# Edits to a minibinder against a PEP-CTERM sorting domain-containing protein

Target, a PEP-CTERM sorting domain-containing protein: MPIEYRRHRPTYRLQKYLMPMPMAWAALAATLCAAPAQAALLWDWQYVASGVDARGTLTTADNADADGYYLVTGITGLRNGDSIVSLQPHGTAIPGNEPFAVDNLVRADGRLTTHGIGYATAGGTYANLFLASWLSPAAYVEFSSVPAVPSTAEVQVSFSVMPSSVPEPATFLMAALGGAALWLRRGRGAGPGRAADRRA

Starting binder: MSKIFEDFINYPFNPEEKEELYELMKQVFEEVKKLKEEGMSEEEFEYLYKLYLKFLEEVKKYGSTSKALRLAVFIRDALIEILKQ

Here is the predicted structure of the unmutated complex.
């Protein structure tokens, strides 16, 4: 519902309901599907504080918006040893953090917005990492929520993110094949436990 | 643009001046109601109004907090986008 990227466009209000609608939307979707494929960008990210250690990889669009922000389309990694399993959908808040919808934006220099990035772990922790712009100097904060307990926490963190090296096509293929093999080996067998609760 | 909106958009959101922000936000919302009568979409108004109500609730219950300041920034960002139209 919030402003999609702040750098938005003439049709500001539309981000409230991005949902597919009429035939015009179908035509837009078809046009996007026909566009030349663009490689996704990979970024290494991490943040730490007392009691929090999170790190992994972001996947983004390969085009920045007018303000220099890239849209995050995927996230992987660990938070306190707990596997990250999903990106919070753009325009939604993680559980317990209403109304703070994430925008999932990252700038080339590693800056996030006050809306920030959200994700969930296999162990049932949700996190929203954002820039607290009202601090002097501005600082990064993680709001976290574990609905099943329930508990929430907010902690200032040291955050950094930088672009990963760009693999060659062959290297990228080998990494994908290796990843798929590992996924097949452990994905379903570990699924019920998702017992990645070992973020100790 | 209204003077109240200019004051709010340029407000430093300093944690030390929380009463000033609370009163300014109330003035901002009175100006938002005028924009609604002058053509702001119902969707834009509902979004701003929901954030405003949560801001008032947060300040009333807990005082000016990090959450209240974050709500104020969300309101400012939305207002800036709406006023660009």

All structures here are computed models, and all binding outcomes are predictions drawn from them.

## L69I and D77L

The predicted interaction between the target and the L69I/D77L variant is essentially unaffected. Both edits lie in binder helix 4. Ile69 keeps leucine's contact with target Trp134. Leu77 cannot make aspartate's hydrogen bond to target His115 and meets target Tyr17 instead. As the binder shifts, its Glu81 and Ile82 reach target Tyr17 and Leu14, perhaps offsetting that loss. The starting design remains the parent for the next trial.

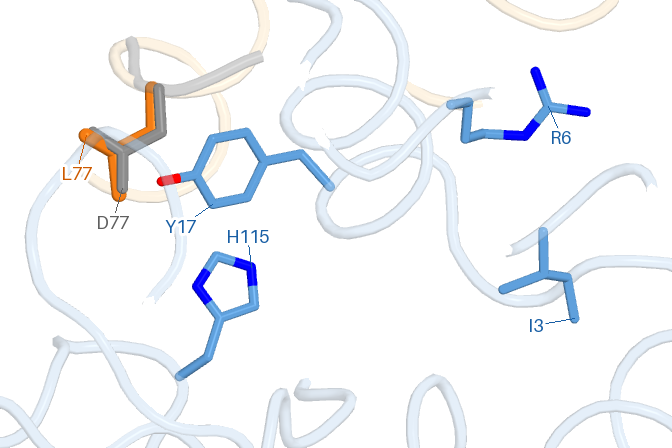
D77L near target Tyr17 and His115, with the old side chain gray, the new one orange and target residues blue. Only one of the repeated predictions is pictured each time, with dashes for its possible hydrogen bonds; some don't hold up in repeat predictions, and the text doesn't count them.

## E44I and S66Y

E44I with S66Y is expected to weaken binding greatly. In binder helix 3, Glu44 only grazes target Lys16, and isoleucine finds no lasting partner. In helix 4, Ser66 hydrogen-bonds to target Glu154, whereas tyrosine spreads over target Leu135, Val141, Glu154 and Gln156, hydrogen-bonding to the last. The binder moves, its Phe13 gaining target Trp134 and its Val73 losing target Thr114. The bulky ring may displace helix 4, though neither edit is tested alone.

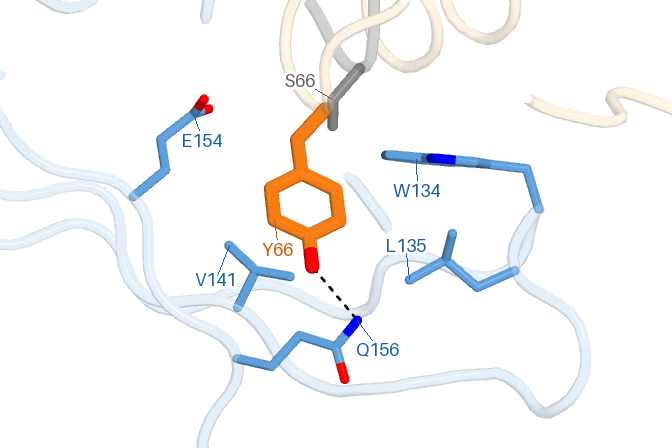
S66Y with target Leu135, Val141, Glu154 and Gln156.

## R70W and E81Y

Set against the parent, the R70W/E81Y variant has far inferior predicted binding. Binder Arg70, in helix 4, lies against target Phe100, Phe130 and Trp134 while hydrogen-bonding to target Asn128 and the backbone of Thr114 and His115. Tryptophan is aromatic but lacks arginine's array of donors. Glu81, farther along the helix, only brushes target Arg6 and Tyr12. The variant has no reliable modeled placement, so its contacts are unknown.

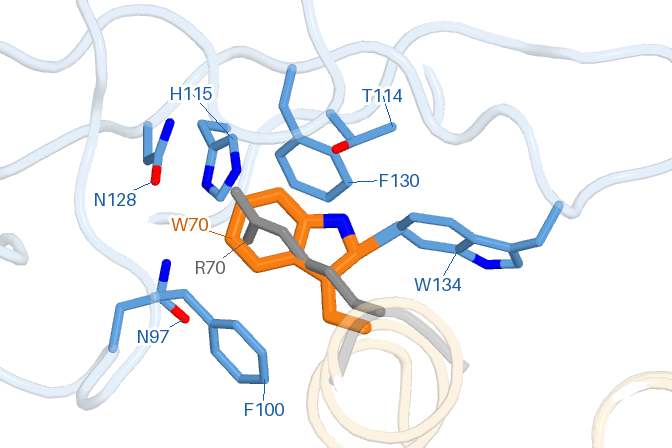
R70W among target Phe100, Thr114, His115, Asn128, Phe130 and Trp134.

## S66K and L69I

S66K with L69I likely makes a much looser binder. Lys66 trades serine's hydrogen bond for a marginal contact with target Glu154, despite their opposite charges. Ile69 stays against target Trp134, and in the shifted complex binder Glu43 reaches target Leu18. Since L69I was tolerated alongside D77L, suspicion falls on the long, charged lysine.

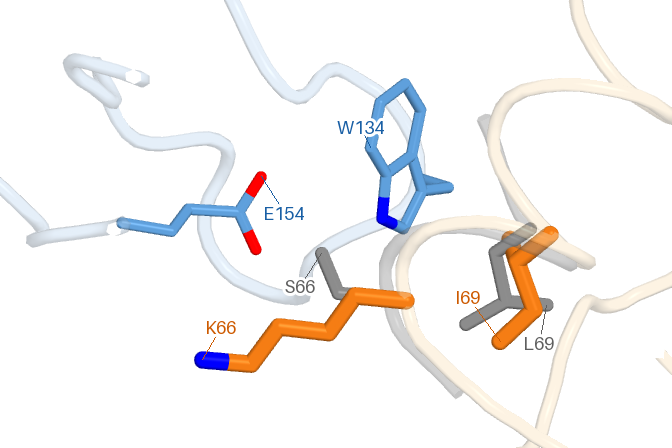
S66K and L69I with target Trp134 and Glu154.

## E44W and R70V

Carrying E44W and R70V, the binder is severely impaired in predicted binding and cannot be placed with confidence. Tryptophan replaces a glutamate at the fringe of the interface. Valine is too short to fill Arg70's aromatic site and has no side-chain donors, making it the more plausible cause.

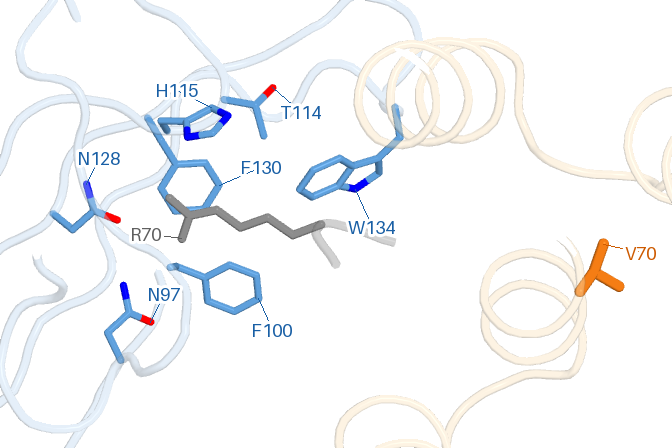
R70V superimposed on the parent complex, with target Phe100, Thr114, His115, Asn128, Phe130 and Trp134.

## K67W and F74S

With K67W and F74S, both in helix 4, the modeled binder appears to bind much less tightly. Binder Lys67 rests against target Phe100, and tryptophan adds contacts with target Asn97 and Phe143. Binder Phe74 covers target Phe100, Thr114 and His115, but serine retains only a glancing contact with Phe100. The binder shifts, and its Val73 leaves target Thr114. The lost nonpolar bulk at 74 may outweigh anything tryptophan supplies.

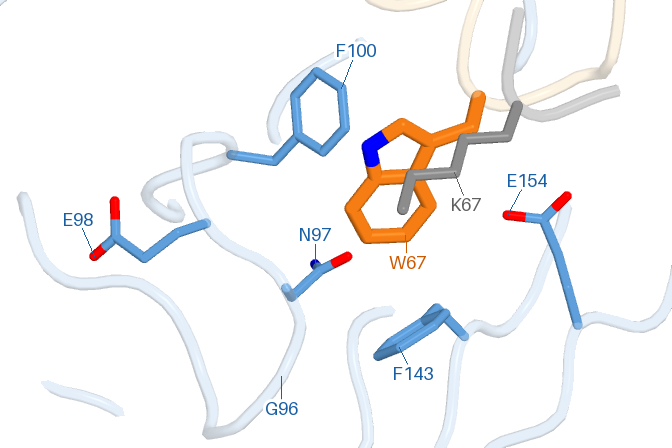
K67W near target Asn97, Phe100 and Phe143.

## R70W and L71F

The predicted interaction between the target and the R70W/L71F variant suffers heavily, and no dependable complex emerges. In helix 4, binder Leu71 sits against target Pro99 and Phe100, where phenylalanine might crowd. R70W, however, has now given this result with different partner edits, which points to the loss of arginine.

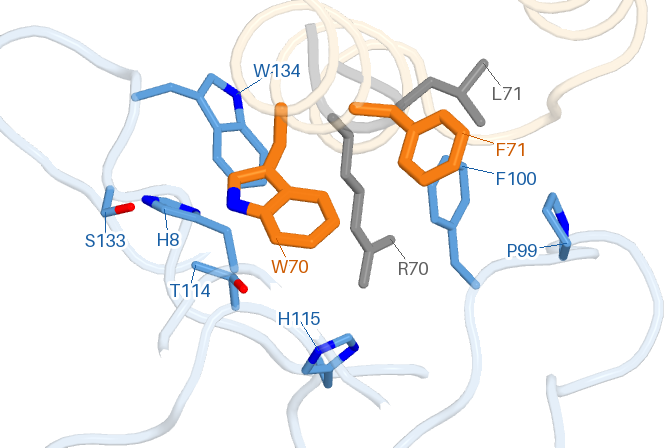
R70W and L71F with target Pro99, Phe100, Thr114, His115 and Trp134.

## E43Q and S66N

E43Q with S66N is expected to improve binding. Neither glutamate nor glutamine at binder position 43, in helix 3, holds a stable target contact. As the binder resettles, Asn66 exchanges serine's bond to target Glu154 for both a hydrogen bond and packing with target Trp134. A compact amide seems to suit this site better than tyrosine or lysine, although removing the charge at 43 may contribute. This variant becomes the parent.

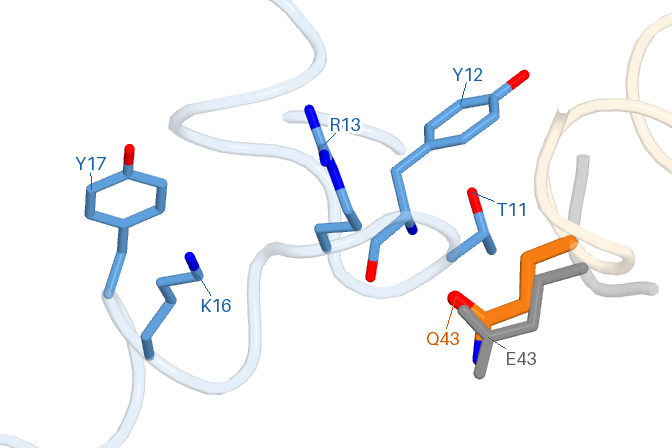
E43Q near target Thr11, Tyr12 and Arg13.

## F74L and E81R

Compared with the new parent, the F74L/E81R variant is about equal in predicted binding. Leu74 preserves phenylalanine's contacts with target Phe100, Thr114 and His115, suggesting that a ring is unnecessary. Arg81 removes the like-charge pairing of binder Glu81 with target Asp67 but gains no steady partner. The binder shifts, and its Asp77 loses the hydrogen bond to target His115. Neither edit is kept.

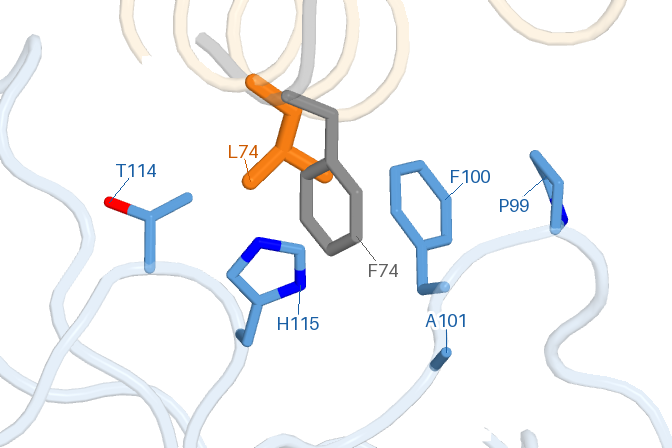
F74L with target Phe100, Thr114 and His115.

## L69I and F74I

L69I with F74I likely makes the binder neither tighter nor looser. Ile69 still touches target Trp134, and Ile74 still covers target Phe100, Thr114 and His115. A shift costs binder Asn66 its packing with target Trp134 and binder Asp77 its bond to target His115. Both positions seem to accept a branched nonpolar side chain, and the parent stands.

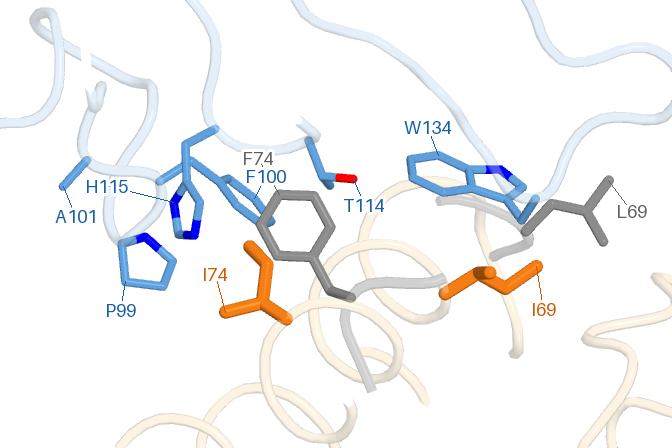
L69I and F74I with target Phe100, Thr114, His115 and Trp134.

## Q43E and L69K

Carrying Q43E and L69K, the binder improves on the parent in predicted binding. The restored Glu43 now touches target Thr11, where glutamine had no stable contact. Lys69 keeps leucine's contact with target Trp134, plausibly because its hydrocarbon stem and positive tip both suit an aromatic ring. In the adjusted complex, binder Glu44 forms a salt bridge with target Arg13. The edits' shares cannot be separated, but Gln43 is evidently dispensable. This variant becomes the parent.

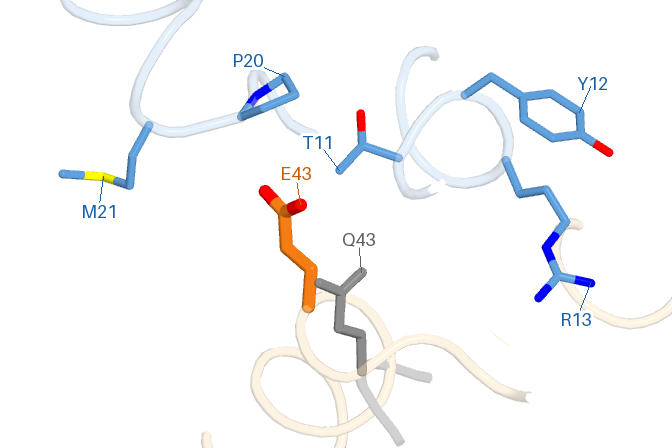
Q43E with target Thr11, Tyr12 and Arg13.

## R70T and F74E

With R70T and F74E, the binder appears to bind far less tightly, and its modeled position is uncertain. Threonine is probably too short to reach Arg70's hydrogen-bond partners. Glutamate introduces a charge where binder Phe74 covered target Phe100, Thr114 and His115. Either change could be responsible.

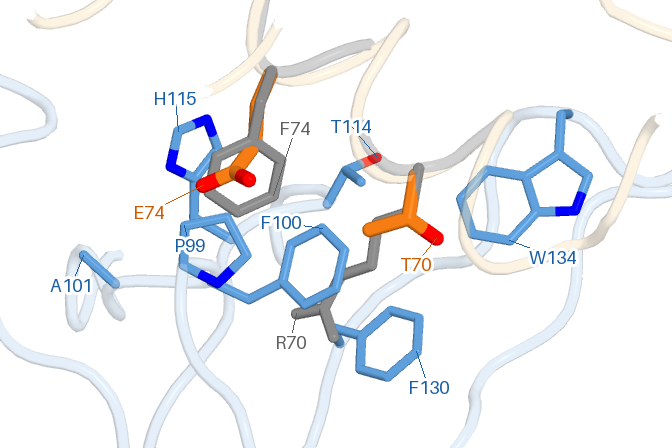
R70T and F74E superimposed on the parent complex, with target Phe100, Thr114, His115, Phe130 and Trp134.

## G39D and R70I

The predicted interaction between the target and the G39D/R70I variant deteriorates sharply, again without a trustworthy complex. Binder Gly39, in a loop, only skims target Arg13, and aspartate adds charge while restricting the backbone. Isoleucine offers none of Arg70's side-chain hydrogen bonds. Aromatic, aliphatic and small polar replacements at 70 have fared alike, suggesting that arginine's reach, charge and donors matter together.

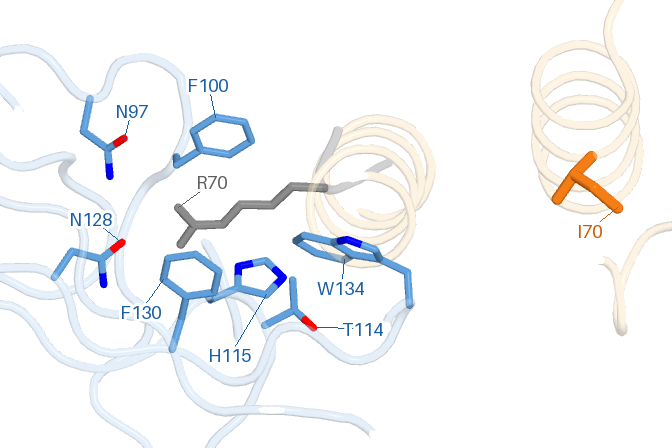
R70I superimposed on the parent complex, with target Phe100, Thr114, His115, Asn128, Phe130 and Trp134.

## A78T and I82Y

A78T with I82Y is expected to weaken binding substantially. Toward the end of binder helix 4, Ala78 lightly touches target Leu14 and Ile82 nestles against it. Neither threonine nor tyrosine holds a target contact, and the binder moves, breaking the salt bridge from its Glu44 to target Arg13. Larger, more polar side chains may fit poorly around Leu14.

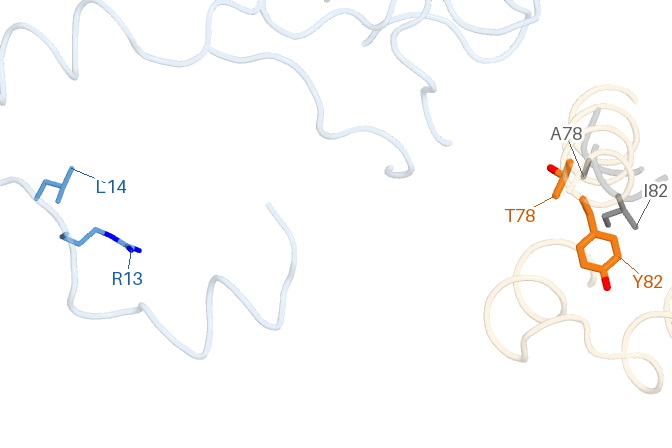
A78T and I82Y with target Arg13 and Leu14.

## L51Y and V73A

Set against the parent, the L51Y/V73A variant has inferior predicted binding. In binder helix 3, Tyr51 keeps leucine's contact with target Pro99 and adds a hydrogen bond to its backbone. In helix 4, Ala73 touches target Trp134 in place of valine's partner, Thr114. The shifted binder gains a hydrogen bond from its Arg76 to target Ser133. It loses the Glu44 salt bridge, the Asn66 packing and the Asp77 hydrogen bond, which probably outweigh the additions.

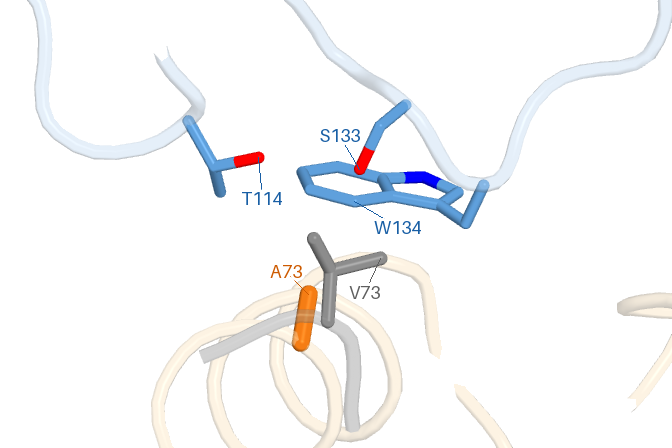
V73A with target Thr114, Ser133 and Trp134.

## Final design and target preferences

The best design comes from the Q43E/L69K trial and differs from the start only by S66N and L69K. Its complex is confidently modeled, and its predicted binding is far better than the starting design's.

Final binder: MSKIFEDFINYPFNPEEKEELYELMKQVFEEVKKLKEEGMSEEEFEYLYKLYLKFLEEVKKYGSTNKAKRLAVFIRDALIEILKQ

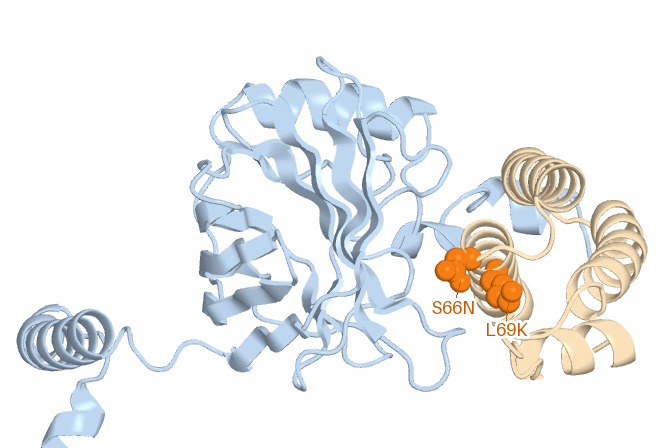
The whole final complex, with the target pale blue, the binder pale orange and side chains that differ from the start as orange spheres.

The predictions favor an interface built on binder helix 4, with Arg70 bonding to target Asn128 and the Thr114/His115 backbone amid aromatic rings. Binder position 74 suits a sizable nonpolar residue: phenylalanine, leucine or isoleucine. Asn66 and Lys69 are favored beside target Trp134. Binder Leu51, Lys54, Lys67 and Leu71 cover target Pro99 and Phe100, while binder Val73 meets target Thr114. At the margin, the favored design pairs binder Ile82 with target Leu14 and binder Glu44 with target Arg13. Binder Asp77's hydrogen bond to target His115 seems expendable.

With the caveat that all edits were made in pairs, the predictions argue against replacing binder Arg70, placing serine or glutamate at 74, using tyrosine or lysine at 66, and enlarging 78 and 82 together. Added contacts do not reliably improve predicted binding when the binder shifts and gives up existing ones.